# Reading an Interface Change by Change: A Nanobody Against a Cupredoxin-Like Domain

The most distinctive residue of this site is an aspartate on a loop of the target, next to a phenylalanine and close to several glutamates. The target is an EfeO-type cupredoxin-like domain-containing protein, and the binder is a nanobody of 119 residues. Both are numbered sequentially along the chains shown here, not by an antibody scheme.

Target sequence: MVKRALAIAGLALSLTMTQALLAASAWAETPTFTLTFKEDGTFEPQRLEVPAGRFKINLINESKVPVEFESLPLRKEKVLGPGLSSFLVFKISKPGEYPFFDDFHQSVKGTLVVKPAQ

Starting nanobody: EVQLVESGGGVVQPGGSLRLSCAASGSNFRFSRLAWYRQAPGKQRELVALIASDGFIYSADSVKGRFTISRVNAKDTVYLQMNSLRPEDTALYYCYMKQTIGTRKYDYWGQGTLVTVSS

This is the structural model for those sequences.
């Protein structure tokens, strides 16, 4: 009886440590970045550096008009109403420079700079 | 070939209503962003309202609460309901459709339908 109770307690401690390690792994957040569309029709930053892999970009529209994140090679687009915030999640394994733009302000160009994951 | 054909323009008194229609042909309409633009004499073309393929809607502040954009994908048609019309709404109204196919963007414009609001 006592040896089985100690084994159960030891197993519970092992499961607790395993659950803590899994919880710590689940707490490893997706790298998150911010792109802000400004009142003057520009966005910041114009060169956004991100790691290869899975990442998230928060989109913030500080202007009074619709804006758009659009990247043709990434096949990503999101229209964002005035004063709203949203996000996009990416999975990009190949490092490189990927152009993007706001289709409502096409003269301003941006670059998503995907760095090797290290 | 994609074609956009507007209809429903005309002359109306202030406070009146009109409904514009734009029929698309030869297109992937349901996956397109649709909009109405207008151009008054001597002014630049301006966005009036848009409806994205996911249902997001925007209207310019100058028409907010008076104009409503809608789409019926089964008819390949986008509408602009125009209520409480004002003389400053007088313009040539253009239907616009944007499509992204592969890695390319395509923009299509109608020829326009004239709306005149006169006292």
């Amino acid at each position: 009886m006592v040896k089985r109770a100690l084994a159960i307690a030891g197993l519970a401690l092992s499961l607790t440590m395993t659950q803590a390690l899994l919880a710590a792994s689940a707490w490893a957040e997706t790298p998150t970045f911010t792109l802000t569309f400004k009142e003057d029709g520009t966005f910041e930053p114009q060169r956004l550096e991100v790691p290869a892999g899975r990442f998230k970009i928060n989109l913030i529209n500080e202007s009074k008009v619709p804006v758009e994140f659009e990247s043709l090679p990434l096949r990503k687009e999101k229209v964002l109403g005035p004063g709203l915030s949203s996000f996009l999640v990416f999975k990009i394994s190949k490092p490189g420079e990927y152009p993007f733009f706001d289709d409502f302000h096409q003269s301003v160009k941006g670059t998503l700079v995907v760095k090797p994951a290290q | 070939e994609v074609q956009l054909v507007e209809s429903g323009g005309g002359v109306v008194q202030p406070g009146g209503s009109l409904r514009l229609s734009c029929a698309a042909s030869g297109s992937n309409f349901r996956f397109s962003r649709l909009a109405w633009y207008r151009q008054a004499p001597g002014k630049q073309r301006e966005l009036v309202a848009l409806i994205a393929s996911d249902g997001f809607i925007y209207s310019a502040d100058s028409v907010k609460g008076r104009f409503t954009i809608s789409r019926v994908n089964a008819k390949d048609t986008v509408y602009l309901q125009m209520n409480s019309l004002r003389p400053e709404d007088t313009a040539l109204y253009y239907c616009y459709m944007k499509q992204t196919i592969g890695t390319r963007k395509y923009d299509y414009w109608g020829q326009g339908t004239l709306v005149t609001v006169s006292s």

That aspartate is D103, and its neighbor is F104. In the starting design, R33 in CDR1 and K98 and K105 in CDR3 all form salt bridges with D103. R33 and K98 also pair with the target's E68, and K98 reaches E70 and E77 as well. D107 of the binder sits close to D103 with the same negative charge. The rest is mostly packing: L50 on P66 and F104, F56 on V79 and G81, Y58 on P66 and P82, and T103 on L72. Structures and outcomes alike are computed, each outcome coming from a comparison of interface scores given by a structure prediction model; nothing here was measured.

Each candidate below is built on the current lead, which at first is the starting design.

1. The effect of T100Y, a CDR3 change, on binding is predicted to be detrimental. In the lead, T100 only grazes the target's E70, L72 and E77. The model gives no dependable placement for Y100, so its new contacts can't be read. Tyrosine is much larger than threonine, and its bulk may not suit the loop in this sequence. The starting design remains the lead.

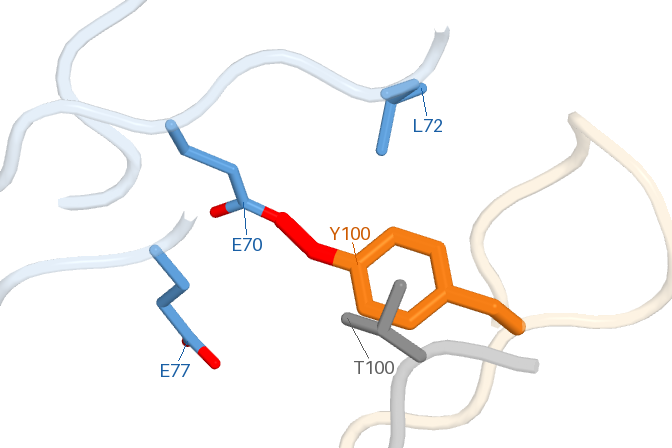
Close-up of T100Y, with target residues E70, L72 and E77 in blue, the old side chain in gray and the new one in orange. Each close-up shows one of several predicted models, with close polar atoms joined by dashes; the text counts only contacts that most of the models share.

2. Carrying S32T + Y58H + Q99R, in CDR1, CDR2 and CDR3 respectively, the complex with the target is predicted to be more stable than the current lead. H58 keeps the packing of Y58 on P66 and P82, while positions 32 and 99 have no steady target contact before or after. The gains lie elsewhere: S53 now hydrogen-bonds to E77, and D54 forms a salt bridge with K78. K98 loses its packing on D103 but keeps the charge pairing. The new pairing of opposite charges at K78 probably helps, though no single change can take the credit. All three are carried forward in the new lead.

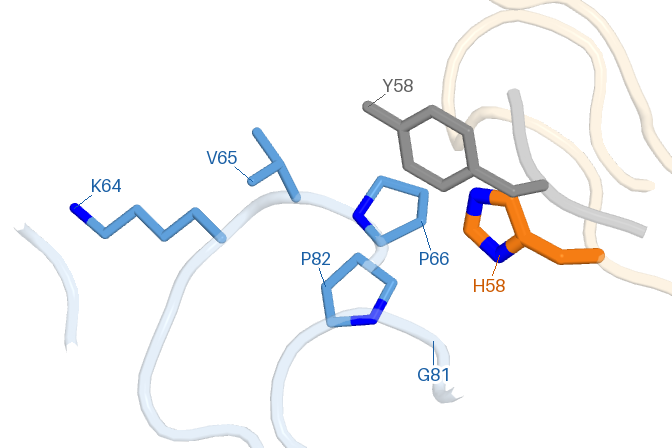
Close-up of Y58H, with target residues K64, V65, P66, G81 and P82.

3. My guess is that L50I + S53Y + K98R + T103E weakens binding, and by a large predicted margin. The first two changes are in CDR2, the others in CDR3. At stake are L50's packing on F104, S53's hydrogen bond to E77, K98's salt bridges with E68, E70, E77 and D103, and T103's packing on L72. The candidate's pose is too uncertain to show what replaces them. K98R keeps the positive charge, but T103E brings a negative one to a site rich in acids, which may be part of the cost. The lead stays as it was.

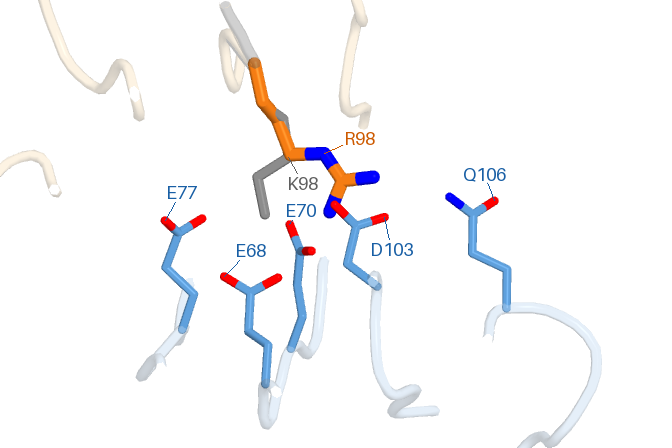
Close-up of K98R, laid onto the earlier design's pose, with target residues E68, E70, E77, D103 and Q106.

4. Curator note — with R33S + A52I + S53E in place, the binder is predicted to bind the target much worse. In the lead, R33 of CDR1 pairs with E68 and D103 and packs on F104; in CDR2, A52 packs on V79 and S53 hydrogen-bonds to E77. None of the replacements can be placed reliably. Charge is a likely reason, since serine gives up the positive charge at 33 and S53E sets an acid near an acid. The three effects can't be separated, and the lead doesn't change.

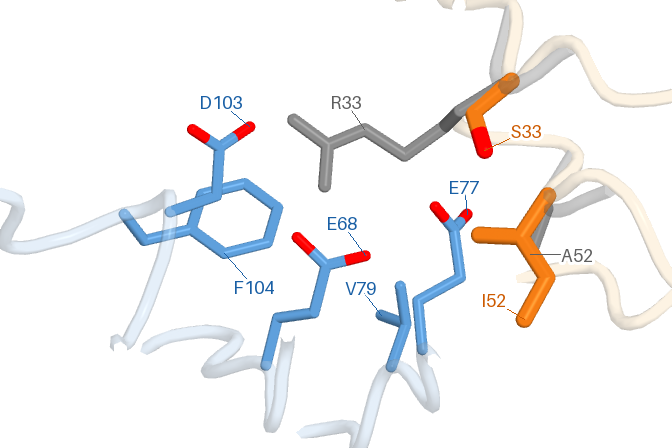
Close-up of R33S and A52I, laid onto the earlier design's pose, with target residues E68, E77, V79, D103 and F104.

5. Outcome of A52T + H58Y + K105S + Y106F: a large predicted destabilization of the complex with the target. In CDR2, T52 still packs on V79 and Y58 still packs on P66 and P82. In CDR3, position 106 has no steady contact either way, but S105 keeps only a light touch on L72, where K105 also packed on F101 and D103 and formed a salt bridge with D103. S53 loses its hydrogen bond to E77 too. Serine has no charge to offer D103, which probably matters, though the changes came together. The lead is kept.

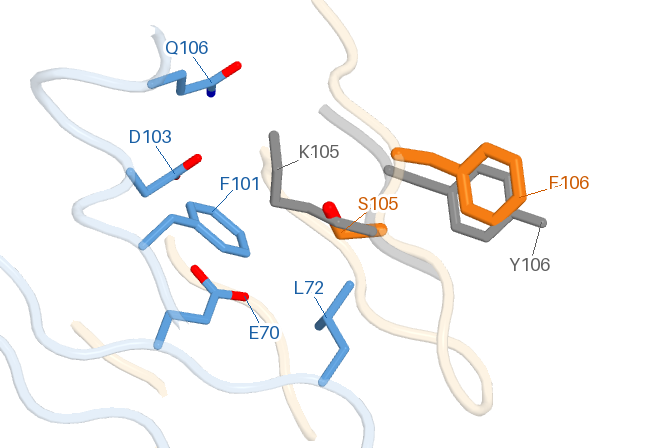
Close-up of K105S and Y106F, with target residues E70, L72, F101, D103 and Q106.

6. Owing to L50Y + Y96D + T103R, the complex is predicted to weaken greatly. L50 in CDR2 packs on F104, and in CDR3 Y96 lightly touches D103 while T103 packs on L72. The modelled pose of the candidate is not firm enough to give new contacts. Y96D would put a negative charge near D103, so repulsion is a plausible contributor. The lead is unchanged.

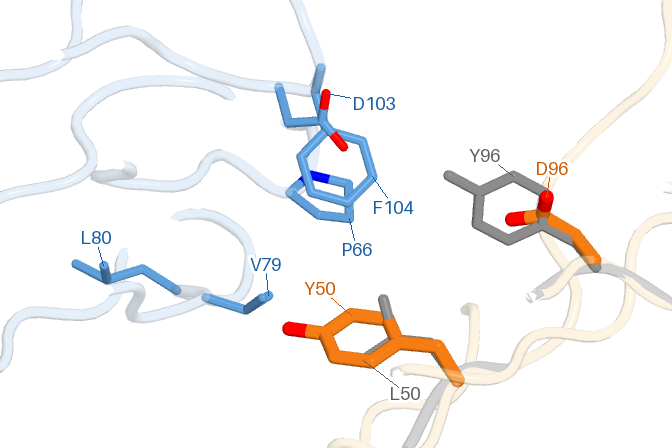
Close-up of L50Y and Y96D, laid onto the earlier design's pose, with target residues P66, V79, L80, D103 and F104.

7. The effect of R33M + L50F + S53L + F56L on binding is predicted to be strongly detrimental. The lead's R33 pairs with E68 and D103 and packs on F104, L50 packs on F104, S53 hydrogen-bonds to E77, and F56 packs on V79 and G81. Where the four new side chains settle is unclear. Methionine is uncharged and can't replace arginine's salt bridges, a likely share of the loss. None of the four is adopted.

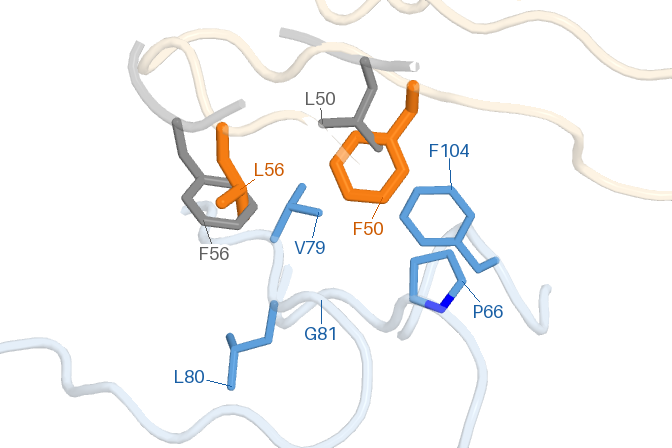
Close-up of F56L and L50F, with target residues P66, V79, L80, G81 and F104.

8. Carrying L50F + S53A + Y96F, the complex with the target is predicted to be far less stable than the current lead. The positions affected are L50, packed on F104; S53, hydrogen-bonded to E77; and Y96, lightly touching D103. The model is unsure of the candidate's pose. Alanine lacks the hydroxyl that serine uses for hydrogen bonding, which may explain some of the drop. The lead stands.

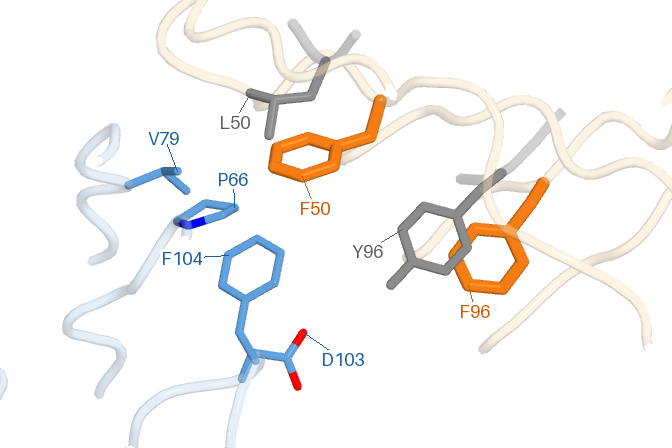
Close-up of L50F and Y96F, with target residues P66, V79, D103 and F104.

9. My guess is that D54R weakens binding, with a large predicted loss. This is a single change in CDR2, so the effect belongs to it alone. D54 forms a salt bridge with the target's K78. R54 has no trustworthy modelled position, but it reverses the charge, and two positive groups facing each other would be expected to repel. D54 is retained in the lead.

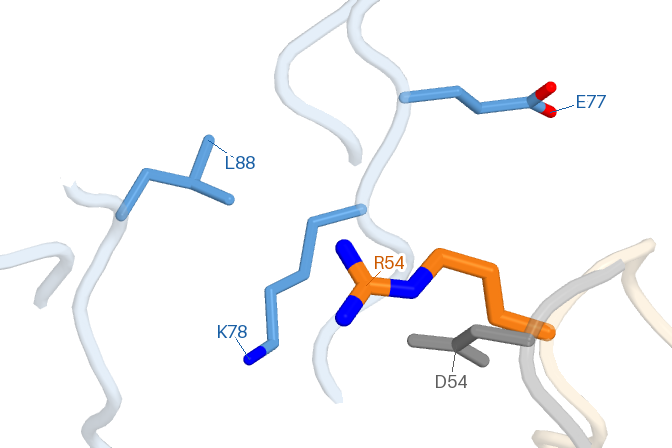
Close-up of D54R, with target residues E77, K78 and L88.

10. Curator note — with K105R in place, the binder is predicted to bind the target better. K105 in CDR3 pairs with D103 and packs on L72, F101 and D103. R105 still pairs with D103, adds a salt bridge with E70 and keeps L72, though it gives up F101. T103 now also packs on R75, and D107 no longer crowds D103 with like charge. Engaging two acids instead of one is the likely advantage. K105R joins the lead.

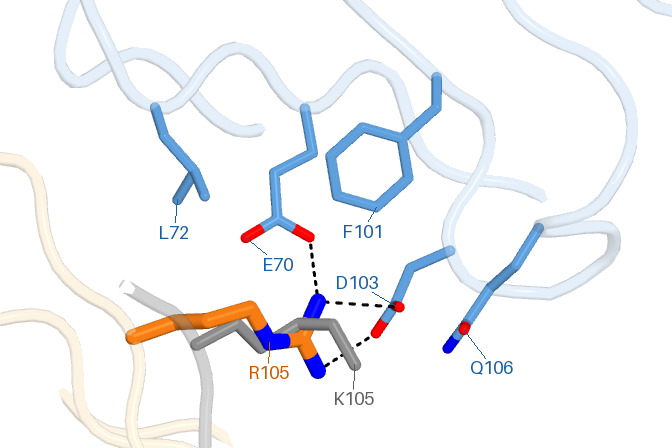
Close-up of K105R, with target residues E70, L72, F101, D103 and Q106.

11. Outcome of L50W + S53F + F56M + T100P: a large predicted destabilization of the complex with the target. In the new lead, F56 packs on V79, L80, G81 and L84, L50 on F104, and S53 hydrogen-bonds to E77, while T100 skims E70 and E77. The replacements can't be located with confidence. Phenylalanine at 53 has no polar group to replace serine's hydrogen bond, one probable cost among several. The lead is untouched.

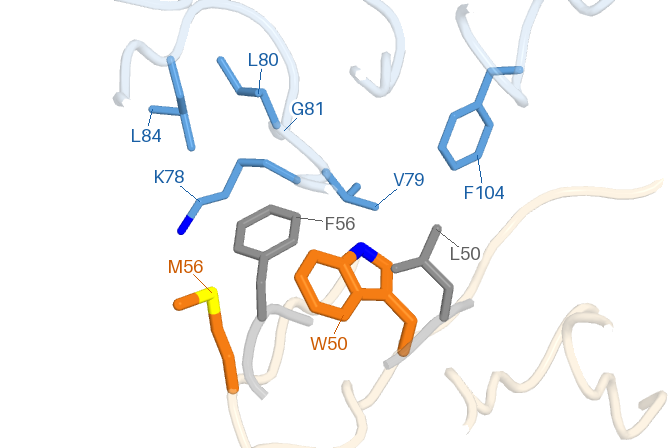
Close-up of F56M and L50W, with target residues K78, V79, L80, G81, L84 and F104.

12. Owing to N28S, a lone change in CDR1, the complex is predicted to stay about as it was. Neither N28 nor S28 makes steady contact with the target. Swapping one small polar residue for another away from the interface would be expected to matter little. The lead keeps N28.

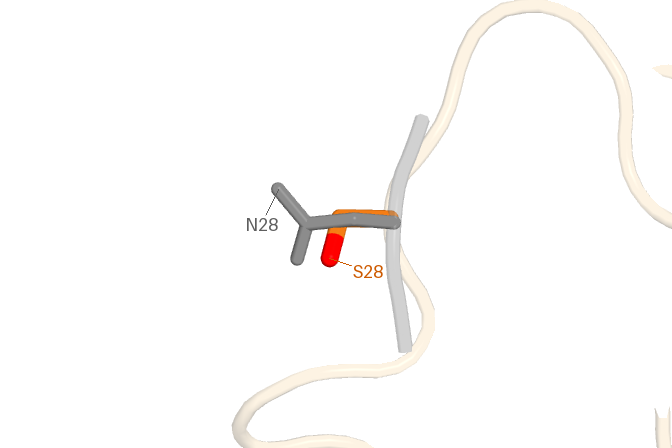
Close-up of N28S, with no target residue near enough to be drawn.

13. The effect of F56L + Y96E + T103P on binding is predicted to be strongly detrimental. Here the new contacts are readable. L56 packs only on L80, losing V79, G81 and L84, and P103 merely brushes L72 and R75, where T103 packed on both. L50 gains packing on P66, and position 96 has no steady contact before or after. Leucine is smaller than phenylalanine and probably covers less of the greasy patch. The lead is kept.

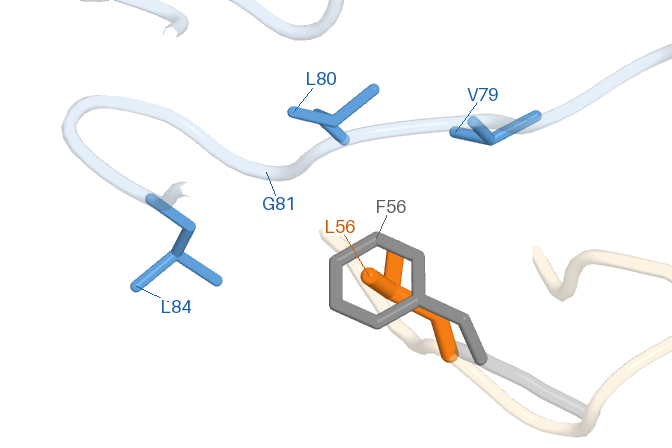
Close-up of F56L, with target residues V79, L80, G81 and L84.

14. Carrying R33I + L50Y + S53L + F56V, the complex with the target is predicted to be far less stable than the current lead. These changes touch R33's salt bridges with E68 and D103 and its packing on F104, L50's packing on F104, S53's hydrogen bond to E77, and F56's packing on V79, L80, G81 and L84. No clear pose emerges. Isoleucine can't pair with acids, a likely part of the penalty. Nothing is carried forward.

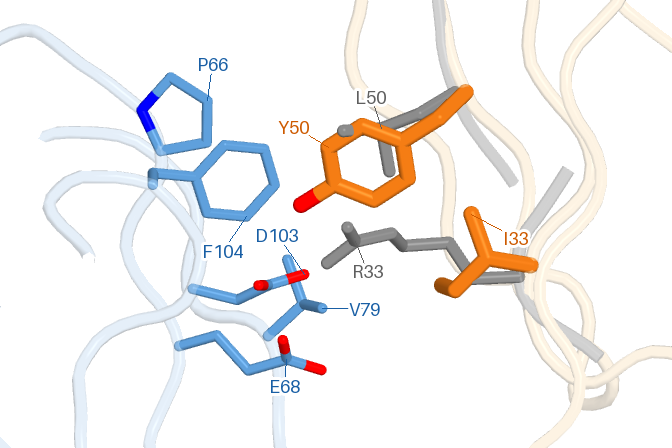
Close-up of R33I and L50Y, laid onto the earlier design's pose, with target residues P66, E68, V79, D103 and F104.

15. My guess is that H58V + Y96H + T103Q weakens binding, with a large predicted effect. V58 still packs on P66 but loses P82, and Q103 keeps L72 while exchanging R75 for P73. Position 96 shows no steady contact in either design. Valine is smaller than histidine and has no ring, which may explain the lost proline, though these modest shifts hardly account for so large a drop. The lead remains.

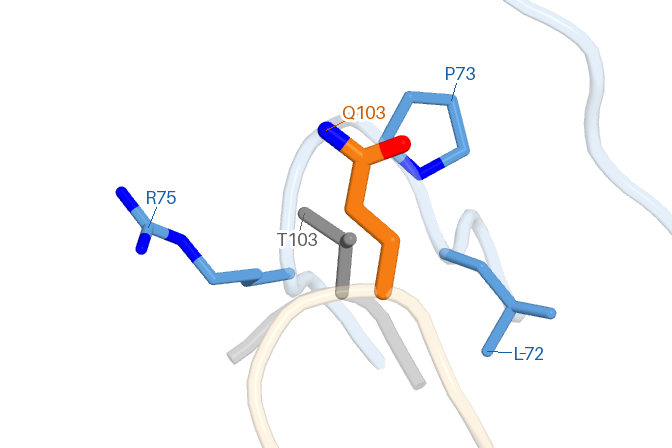
Close-up of T103Q, with target residues L72, P73 and R75.

16. Curator note — with L50F + F56H + K98V in place, the binder is predicted to bind the target much worse. K98 pairs with E68, E70, E77 and D103, F56 packs on V79, L80, G81 and L84, and L50 packs on F104. The candidate's own contacts are unresolved. Valine removes a positive charge facing four acids, probably a serious loss. The lead is the same as before.

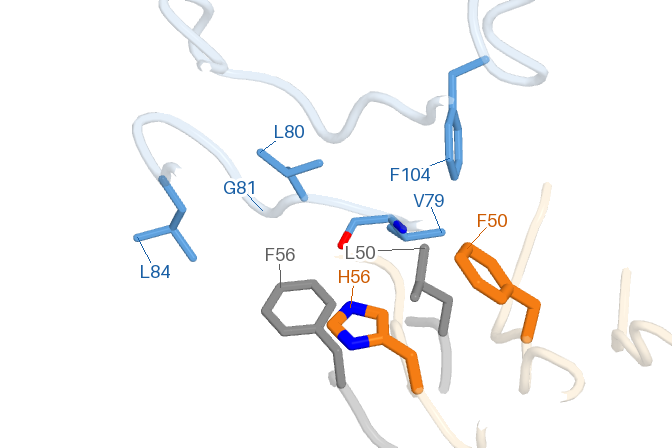
Close-up of F56H and L50F, with target residues V79, L80, G81, L84 and F104.

17. Outcome of L34M: a predicted destabilization of the complex with the target. This single CDR1 change has no steady target contact before or after, so the contacts don't explain the result. The lead keeps L34.

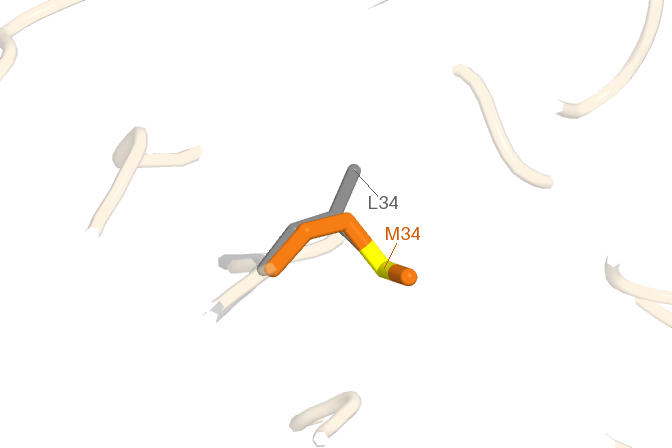
Close-up of L34M, with no target residue near enough to be drawn.

18. Owing to N28S + T100Y + I101V + G102D, the complex is predicted to strengthen. In CDR3, Y100 hydrogen-bonds to E70 and packs on E70, L72 and E77, where T100 only grazed E70 and E77. D102 forms a salt bridge with R75, which G102 scarcely met. Positions 28 and 101 lack steady contact throughout, and K98 gives up its pairing with E77. The opposite charges of D102 and R75 offer a plausible reason, but the four changes aren't separated. T100Y alone was predicted to be harmful in an earlier lead, so its value seems to depend on context. All four enter the new lead.

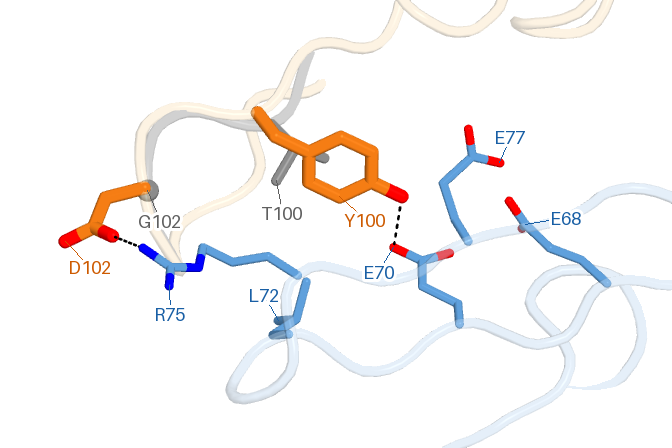
Close-up of T100Y and G102D, with target residues E68, E70, L72, R75 and E77.

19. The effect of Y96D + T103H + R105M on binding is predicted to be strongly detrimental. All three are in CDR3, where Y96 lightly touches D103, T103 packs on L72, P73 and R75, and R105 pairs with E70 and D103 while packing on L72. The new arrangement can't be read. Methionine may keep some greasy contact but has no charge for the two acids, a likely contributor. The lead stays put.

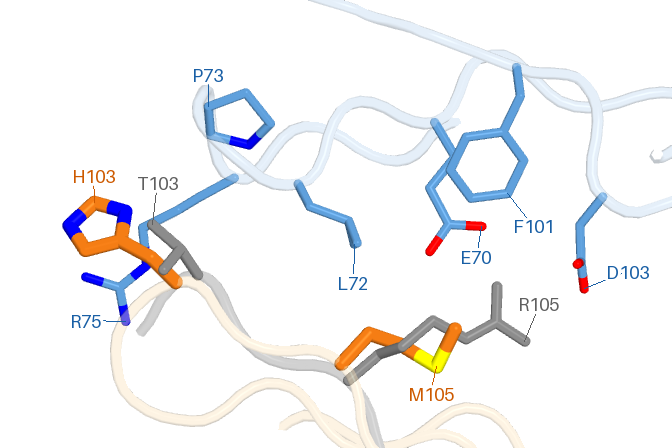
Close-up of R105M and T103H, with target residues E70, L72, P73, R75, F101 and D103.

The overall best is therefore the candidate from paragraph 18. It carries N28S, S32T, Y58H, Q99R, T100Y, I101V, G102D and K105R, and is predicted to bind far better than the starting design.

Final nanobody: EVQLVESGGGVVQPGGSLRLSCAASGSSFRFTRLAWYRQAPGKQRELVALIASDGFIHSADSVKGRFTISRVNAKDTVYLQMNSLRPEDTALYYCYMKRYVDTRRYDYWGQGTLVTVSS

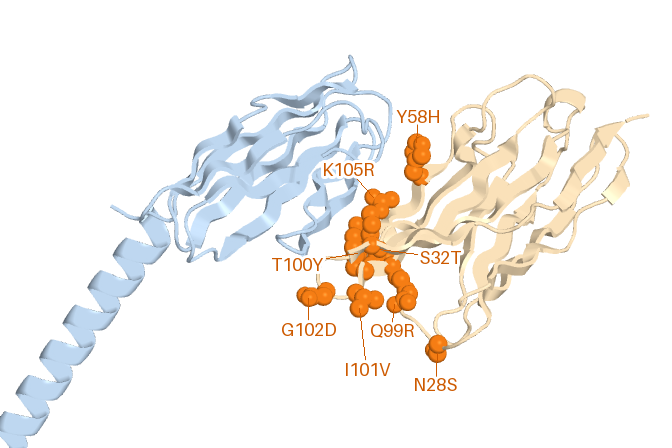
The whole final complex, with the target in pale blue, the binder in pale orange and the side chains that differ from the start as orange spheres.

What does this target want from a binder? The predictions favor positive charge facing its acids. R33 meets E68 and D103, K98 meets E68, E70 and D103, and R105 meets E70 and D103. Arginine at 105 is the best supported of these, because K105R was tried alone. At 98, charge may not be enough, since a group containing K98R also fared badly.

The target's own positive residues call for acids: D54 for K78, where reversing the charge alone was costly, and, less certainly, D102 for R75. Between them, S53 suits E77 as a small hydrogen-bonding residue; every group that replaced it did much worse.

For packing, the predictions favor phenylalanine at 56 against V79 and G81, leucine at 50 against F104, and an aromatic ring at 58 against P66 and P82. T103 is best left alone, and Y100 looks useful only in the right surroundings. Most of these lessons come from grouped changes and remain tentative. What to avoid is clearer in outline: losing positive charge near D103, adding acids beside the target's acids, and trimming the side chain at 56. Even a position without target contact, such as L34, shouldn't be assumed free to change.